Side-chain swaps in a minibinder against a MoaD/ThiS family protein

The target was a bacterial protein of the MoaD/ThiS family. Its site consisted of a patch of beta strands, bordered by loops and helical residues.

Target sequence: MPEPQAAPTIAVRLTLFADLRRFESKGSNGPRTFAMSPGATVADLVAEAGVSPTEDVTVGLNGERATLDTALSEGDDVVLFSQMEGG

Starting minibinder, 92 residues: SSREVERKVRELEALDREFYRYSGVILDLFERYGKGVYSLAMIRLIKLAAESERAFFRRRAESEDNRRAAEVATKILRKASEIERLLEKERQ

Here is the predicted structure of the unmutated complex.
């Protein structure tokens, strides 16, 4: 009988670009690591990072385009971009 | 061709090293996923990062450093777009 893992969390990295960096802790440069519950989504990570839910964001996950509904896994690398593009 | 793609990737990497003096963020994508071999998906993410950084520094163009950062981000975007086009041809 396998033992259940105590306090199961997954480690996920998050990088914020451009204007989104205003939600980072002062002195932070580059990816931040978050402990998330298994089954957490990108949206959950965005909220955990303190990024306002009114931000229009584009999501990259492990080098590919993704969405806020995408489920996270151990070791995932998430990048967020602002969708503000001037004409 | 594969050789033209490789040359453009080296040019992109040189531009990213120049941009590092202002931001350093785009290079993190290169280090995590590519060691000189870049997928179409990776190049598309690099384009998005460069577009975002260009817009950020253009809105703050009062500073000479910020104007230079926007110029370098523009070059990164242009080079990544060239690579994207070549990779799309190879996929078809």
């Amino acid at each position: 009988m396998p033992e259940p893992q105590a306090a199961p969390t997954i480690a996920v990295r998050l990088t914020l670009f451009a204007d989104l960096r205003r939600f980072e802790s002062k002195g932070s440069n580059g990816p931040r690591t978050f402990a998330m519950s298994p089954g957490a989504t990108v949206a959950d990570l965005v909220a955990e990072a303190g990024v306002s839910p009114t931000e229009d964001v584009t999501v990259g996950l492990n080098g590919e385009r993704a969405t806020l509904d995408t489920a996270l896994s151990e070791g995932d690398d998430v990048v967020l971009f602002s969708q503000m593009e001037g004409g | 061709s594969s050789r033209e793609v490789e040359r453009k990737v080296r040019e992109l990497e040189a531009l990213d090293r120049e941009f590092y003096r202002y931001s350093g963020v785009i290079l993190d994508l290169f280090e995590r996923y590519g060691k000189g071999v870049y997928s179409l998906a990776m190049i598309r993410l690099i384009k998005l990062a460069a577009e975002s950084e260009r817009a950020f520094f253009r809105r703050r163009a009062e500073s000479e450093d910020n104007r230079r950062a926007a110029e370098v981000a523009t070059k990164i975007l242009r080079k990544a777009s060239e690579i994207e086009r070549l990779l799309e041809k190879e996929r078809q």

On the target, the strands presented the aromatic F17 and F81, and the site's charged residues included D19, R21, R65 and D77. The binder met this surface mainly with helices 2 and 3. Every structure and outcome here was computed, and none was measured. Each step began from the running best, and its swaps were carried forward only where stated.

The first step was Y33F/E51R, which on this prediction would make binding stronger. In binder helix 2, Y33 had touched target N62, G63 and D77, hydrogen bonding to D77. Without the hydroxyl, F33 simply rested against D77, while binder V25 lost touch with target F17. Position 51 had no steady partner before or after. These contacts did not explain the gain, and neither swap could be credited alone. Both were kept.

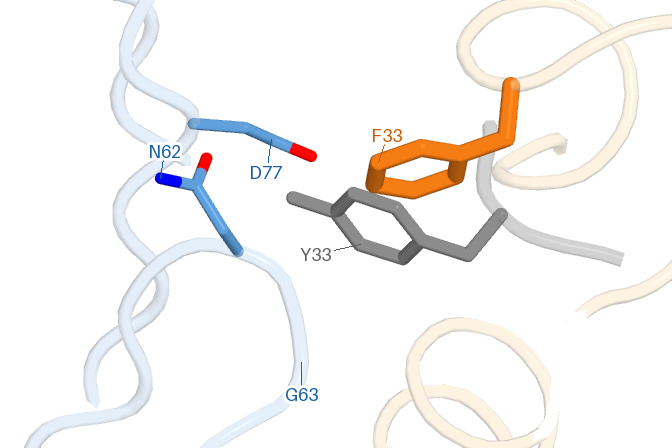
Binder swap Y33F beside target N62, G63 and D77, with the old side chain gray, the new one orange and target residues blue. Only one of the repeated predictions is pictured each time, with dashes for its possible hydrogen bonds; the text goes by what most predictions agree on, which may be fewer bonds.

Edited by R32N/L48V, the binder was expected to bind less strongly. Its R32 had formed a salt bridge with target D77 and a hydrogen bond with T15, whereas the shorter, neutral asparagine held no steady contact. In helix 3, L48 had grazed target R65 and F81, and valine settled against F81. Losing the arginine's polar contacts was a plausible cause, although the swaps were not separated.

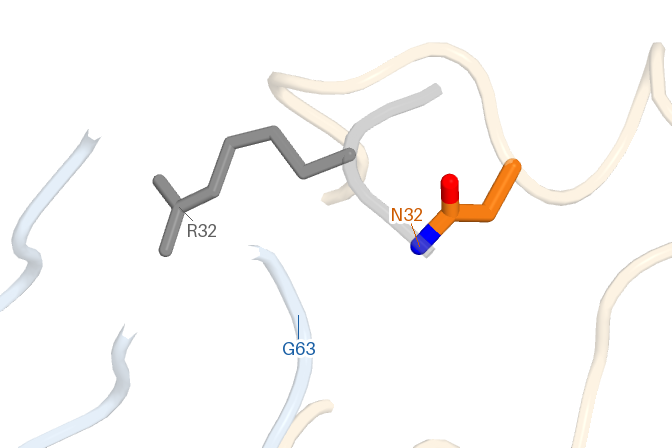
Binder swap R32N near target G63, with the old binder laid onto the new pose.

It seemed that A49R left predicted affinity lower. Like alanine, arginine at this helix 3 position lay against target F17 and F81, and binder F56 gained a contact with target R21. The cost probably came from partly burying a charge against two nonpolar rings.

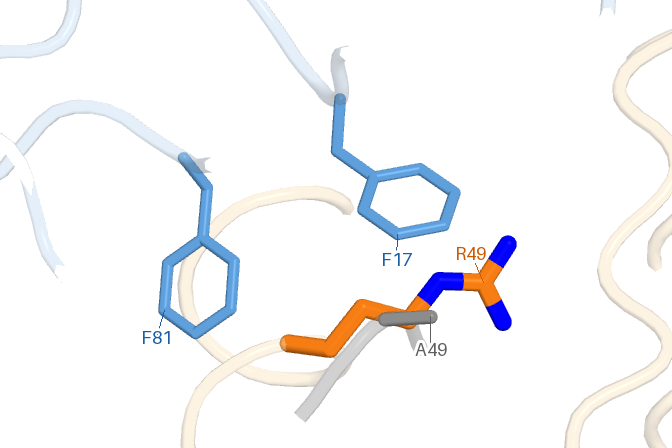
Binder swap A49R beside target F17 and F81.

The sequence containing S52M bound far more loosely in the model. The small S52 of helix 3 had only brushed target A18, yet with methionine the binder could not be placed reliably. So light an original contact offered no explanation.

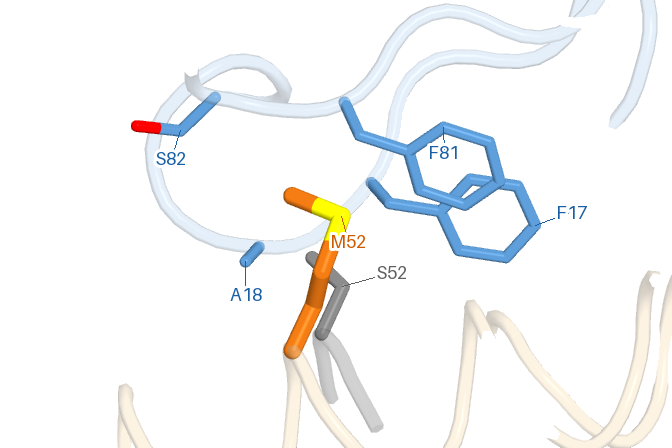
Binder swap S52M with target F17, A18, F81 and S82.

According to the prediction, E53H would make binding much weaker. E53, in helix 3, had lain against target F17 and A18, hydrogen bonded to the A18 backbone and formed a salt bridge with R21. The variant had no dependable binding arrangement, presumably because histidine could reproduce neither the charge nor the geometry of the carboxylate.

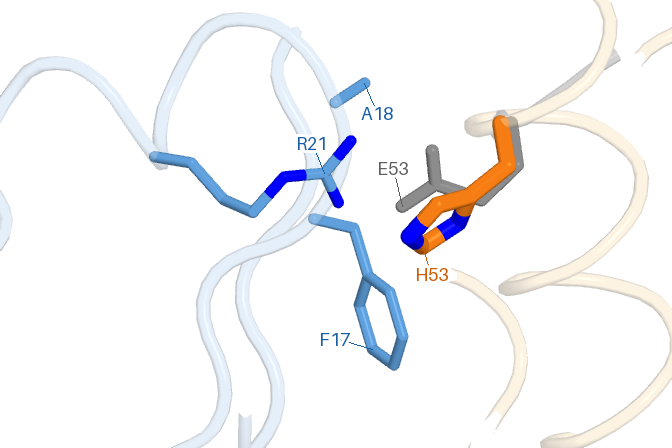
Binder swap E53H with target F17, A18 and R21, the variant laid onto the earlier design's pose.

With F33H/F56V, the binder was predicted to bind far less strongly. Its F33 had rested against target D77, and its F56, in helix 3, against target A18 and D19. Afterwards its placement became uncertain. Both swaps reduced nonpolar surface, and either or both could have been responsible.

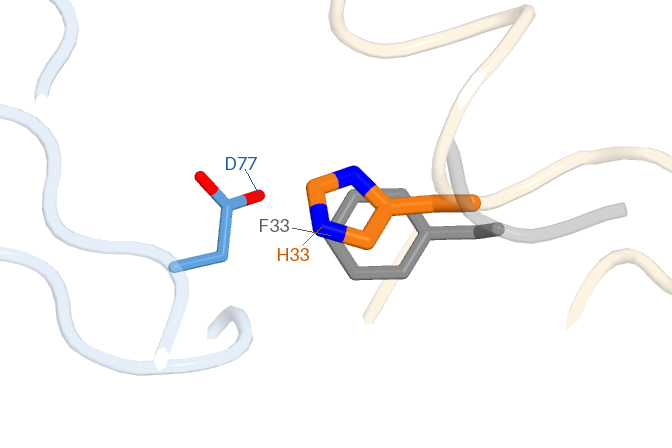
Binder swap F33H beside target D77, the variant laid onto the earlier design's pose.

S52Y appeared to leave computed affinity about where it was. Where serine had skimmed target A18, tyrosine reached F81 and S82, but the new contacts brought no clear benefit. Since this large ring was tolerated, bulk alone could not account for the earlier methionine result.

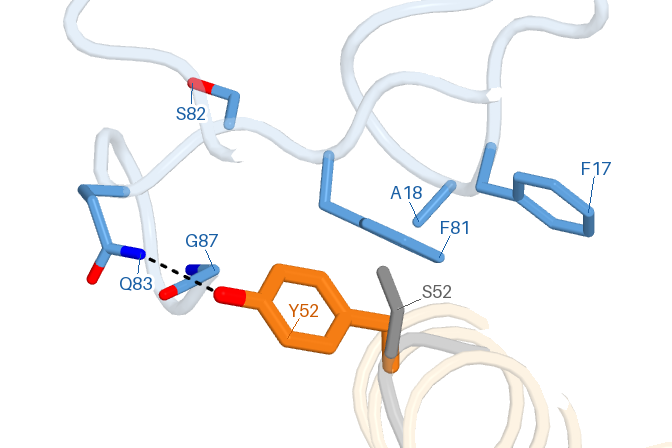
Binder swap S52Y among target F17, A18, F81, S82, Q83 and G87.

The sequence containing A49I was predicted to bind far more tightly. Position 49 still met target F17 and F81, but now with a larger, branched hydrocarbon that probably filled the space beside the rings better, without arginine's charge. Binder V25 also regained target F17, and binder A41 and L45 picked up target E64. The swap joined the running best.

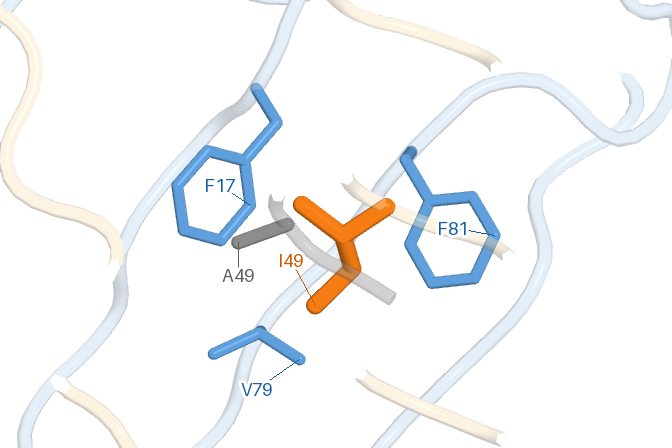
Binder swap A49I with target F17, V79 and F81.

As modelled, G24P/R54L would make binding much weaker. G24, in a binder loop, had made a backbone hydrogen bond to target N29, which vanished with proline. Position 54, in helix 3, had no steady contact in either form. Binder L27 also lost target F17, and binder E53 no longer nestled against target A18. Rigid proline may have reshaped the loop, but its effect was not isolated.

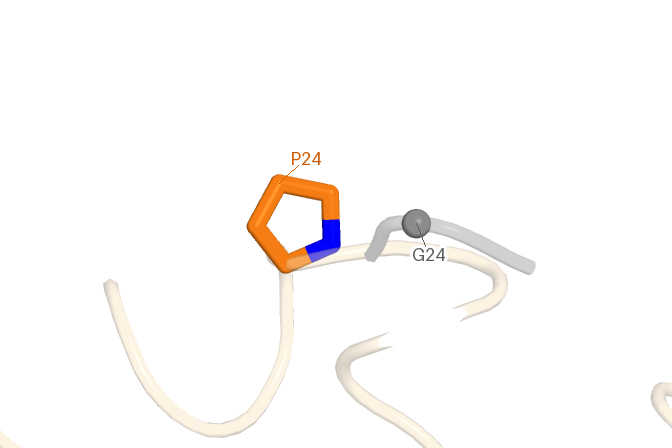
Binder swap G24P, with the old binder laid onto the new pose and no target residue near enough to draw.

After I49S, the binder was expected to bind much less strongly. Serine kept contact with target F81 but lost F17, and neighboring binder L48 came away from F81. A small polar group apparently could not cover the aromatic patch as isoleucine had.

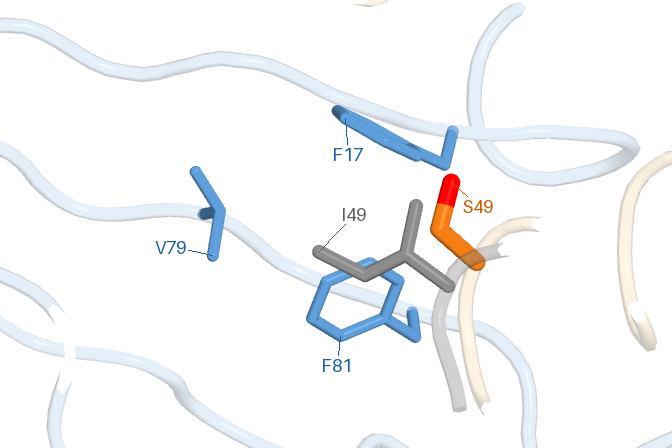
Binder swap I49S with target F17, V79 and F81.

The reversal R51E seemed to leave predicted affinity lower. In the running best, R51 of helix 3 now lay against target E85. Glutamate put two negative charges close together, and binder E53 lost its close fit with target A18. Repulsion was a likely cause, suggesting that arginine had also contributed in the first step.

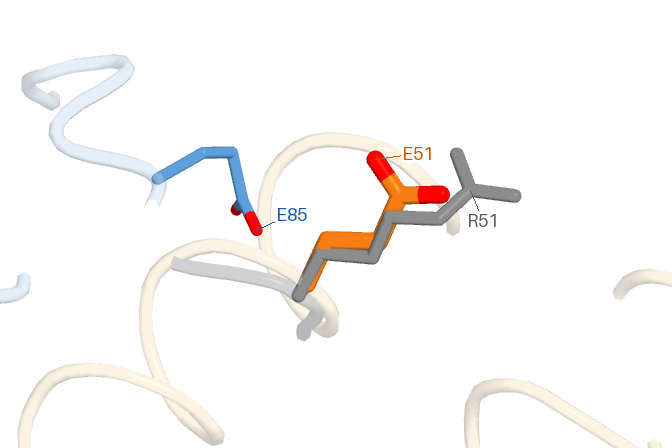
Binder swap R51E beside target E85.

The sequence containing M42G bound about as tightly in the model. M42, in helix 3, had leaned on target G63, which glycine only grazed. That contact apparently contributed little, and methionine stayed.

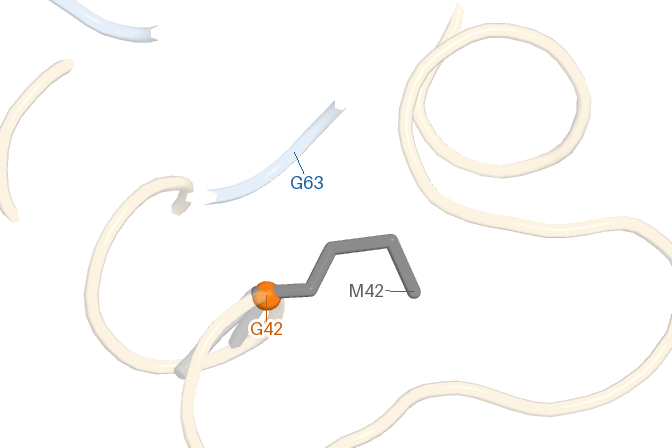
Binder swap M42G beside target G63.

On this prediction, I49L would make binding weaker. Both side chains touched target F17 and F81, so the partners alone did not explain the difference. Leucine matches isoleucine in size but branches farther from the backbone, which suggested that shape mattered here too.

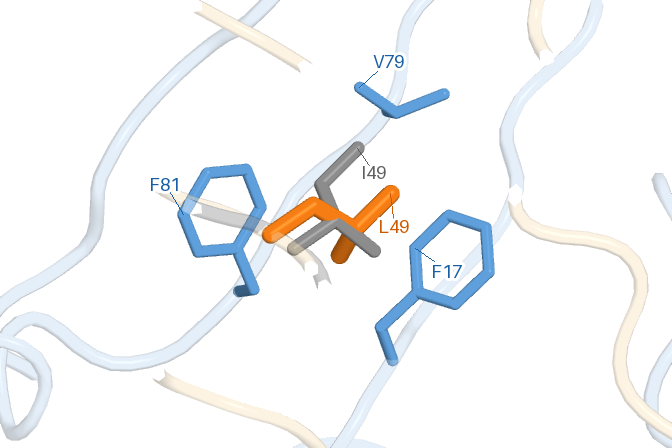
Binder swap I49L with target F17, V79 and F81.

Edited by E53M, the binder was expected to bind far less strongly. Glutamate's contacts with target F17, A18 and R21 gave way to a complex that could not be modelled with confidence. Methionine offered similar length but no carboxylate. Together with the histidine result, this pointed to the salt bridge and backbone hydrogen bond as the important features.

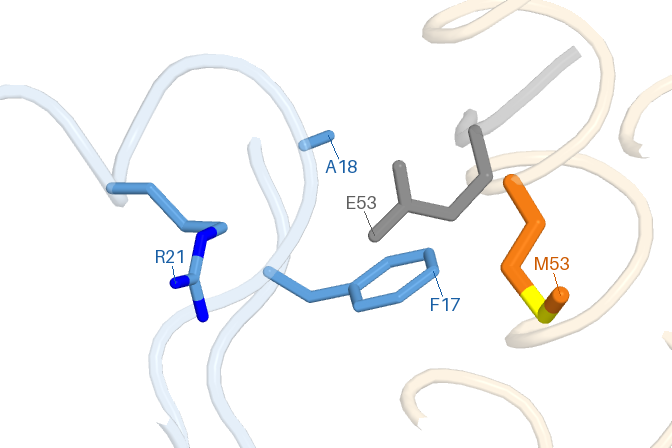
Binder swap E53M with target F17, A18 and R21, the variant laid onto the earlier design's pose.

L48E appeared to leave computed affinity higher. Glutamate preserved leucine's contacts with target R65 and F81 and added a salt bridge to R65, while binder V25 gained target R21. Its methylene groups probably supplied enough nonpolar contact while its tip paired with the positive charge. The swap was carried forward.

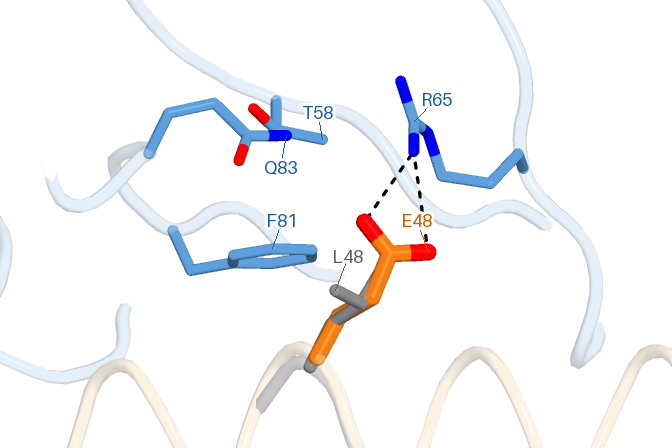
Binder swap L48E among target T58, R65, F81 and Q83.

The sequence containing E48F was predicted to bind far more loosely. Phenylalanine still touched target R65 and F81, but the salt bridge disappeared, as did a hydrogen bond from binder S52 to the backbone of target S82. Aromatic surface seemed a poor substitute for these polar bonds.

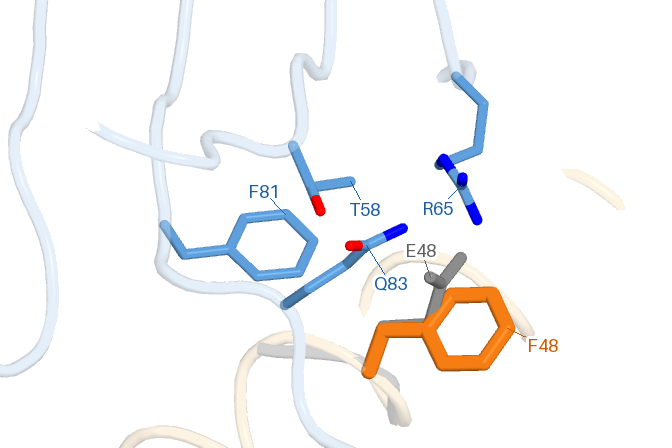
Binder swap E48F among target T58, R65, F81 and Q83.

The best design overall carried Y33F/L48E/A49I/E51R. It was predicted to bind far better than the starting binder, and its interface was modelled with confidence.

Final sequence: SSREVERKVRELEALDREFYRYSGVILDLFERFGKGVYSLAMIRLIKEIARSERAFFRRRAESEDNRRAAEVATKILRKASEIERLLEKERQ

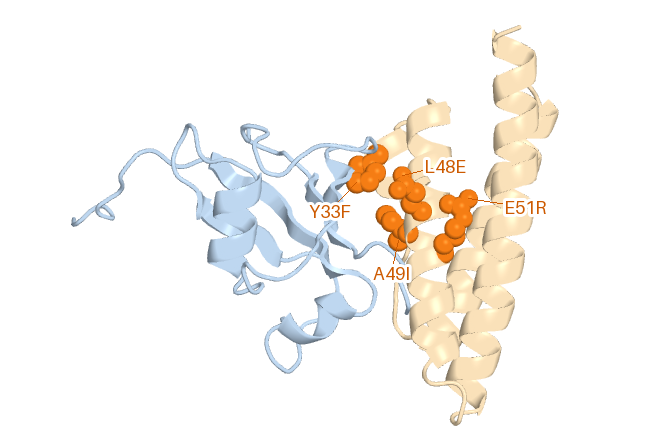
The whole final complex, with the target pale blue, the binder pale orange and side chains that differ from the start as orange spheres.

Against this target, the predictions favored a binder whose helix 3 covered the aromatic patch and matched the charges around it. Binder position 49 did best with isoleucine against target F17 and F81. Glutamate was favored at binder 53, for target R21 and the A18 backbone, and at binder 48, for target R65. Arginine was preferred at binder 51, near target E85. Binder R32, F33 and F56 seemed worth retaining, though they were changed only in paired swaps. Binder L45 against target F81, and binder R59 and R60 bridging to target D19, also belonged to the interface but went untested.

The predictions disfavored arginine, serine or even leucine at binder position 49, loss of either glutamate, an acid at 51, methionine at 52 and possibly proline at 24. They tolerated glycine at 42 and tyrosine at 52, without gain from either.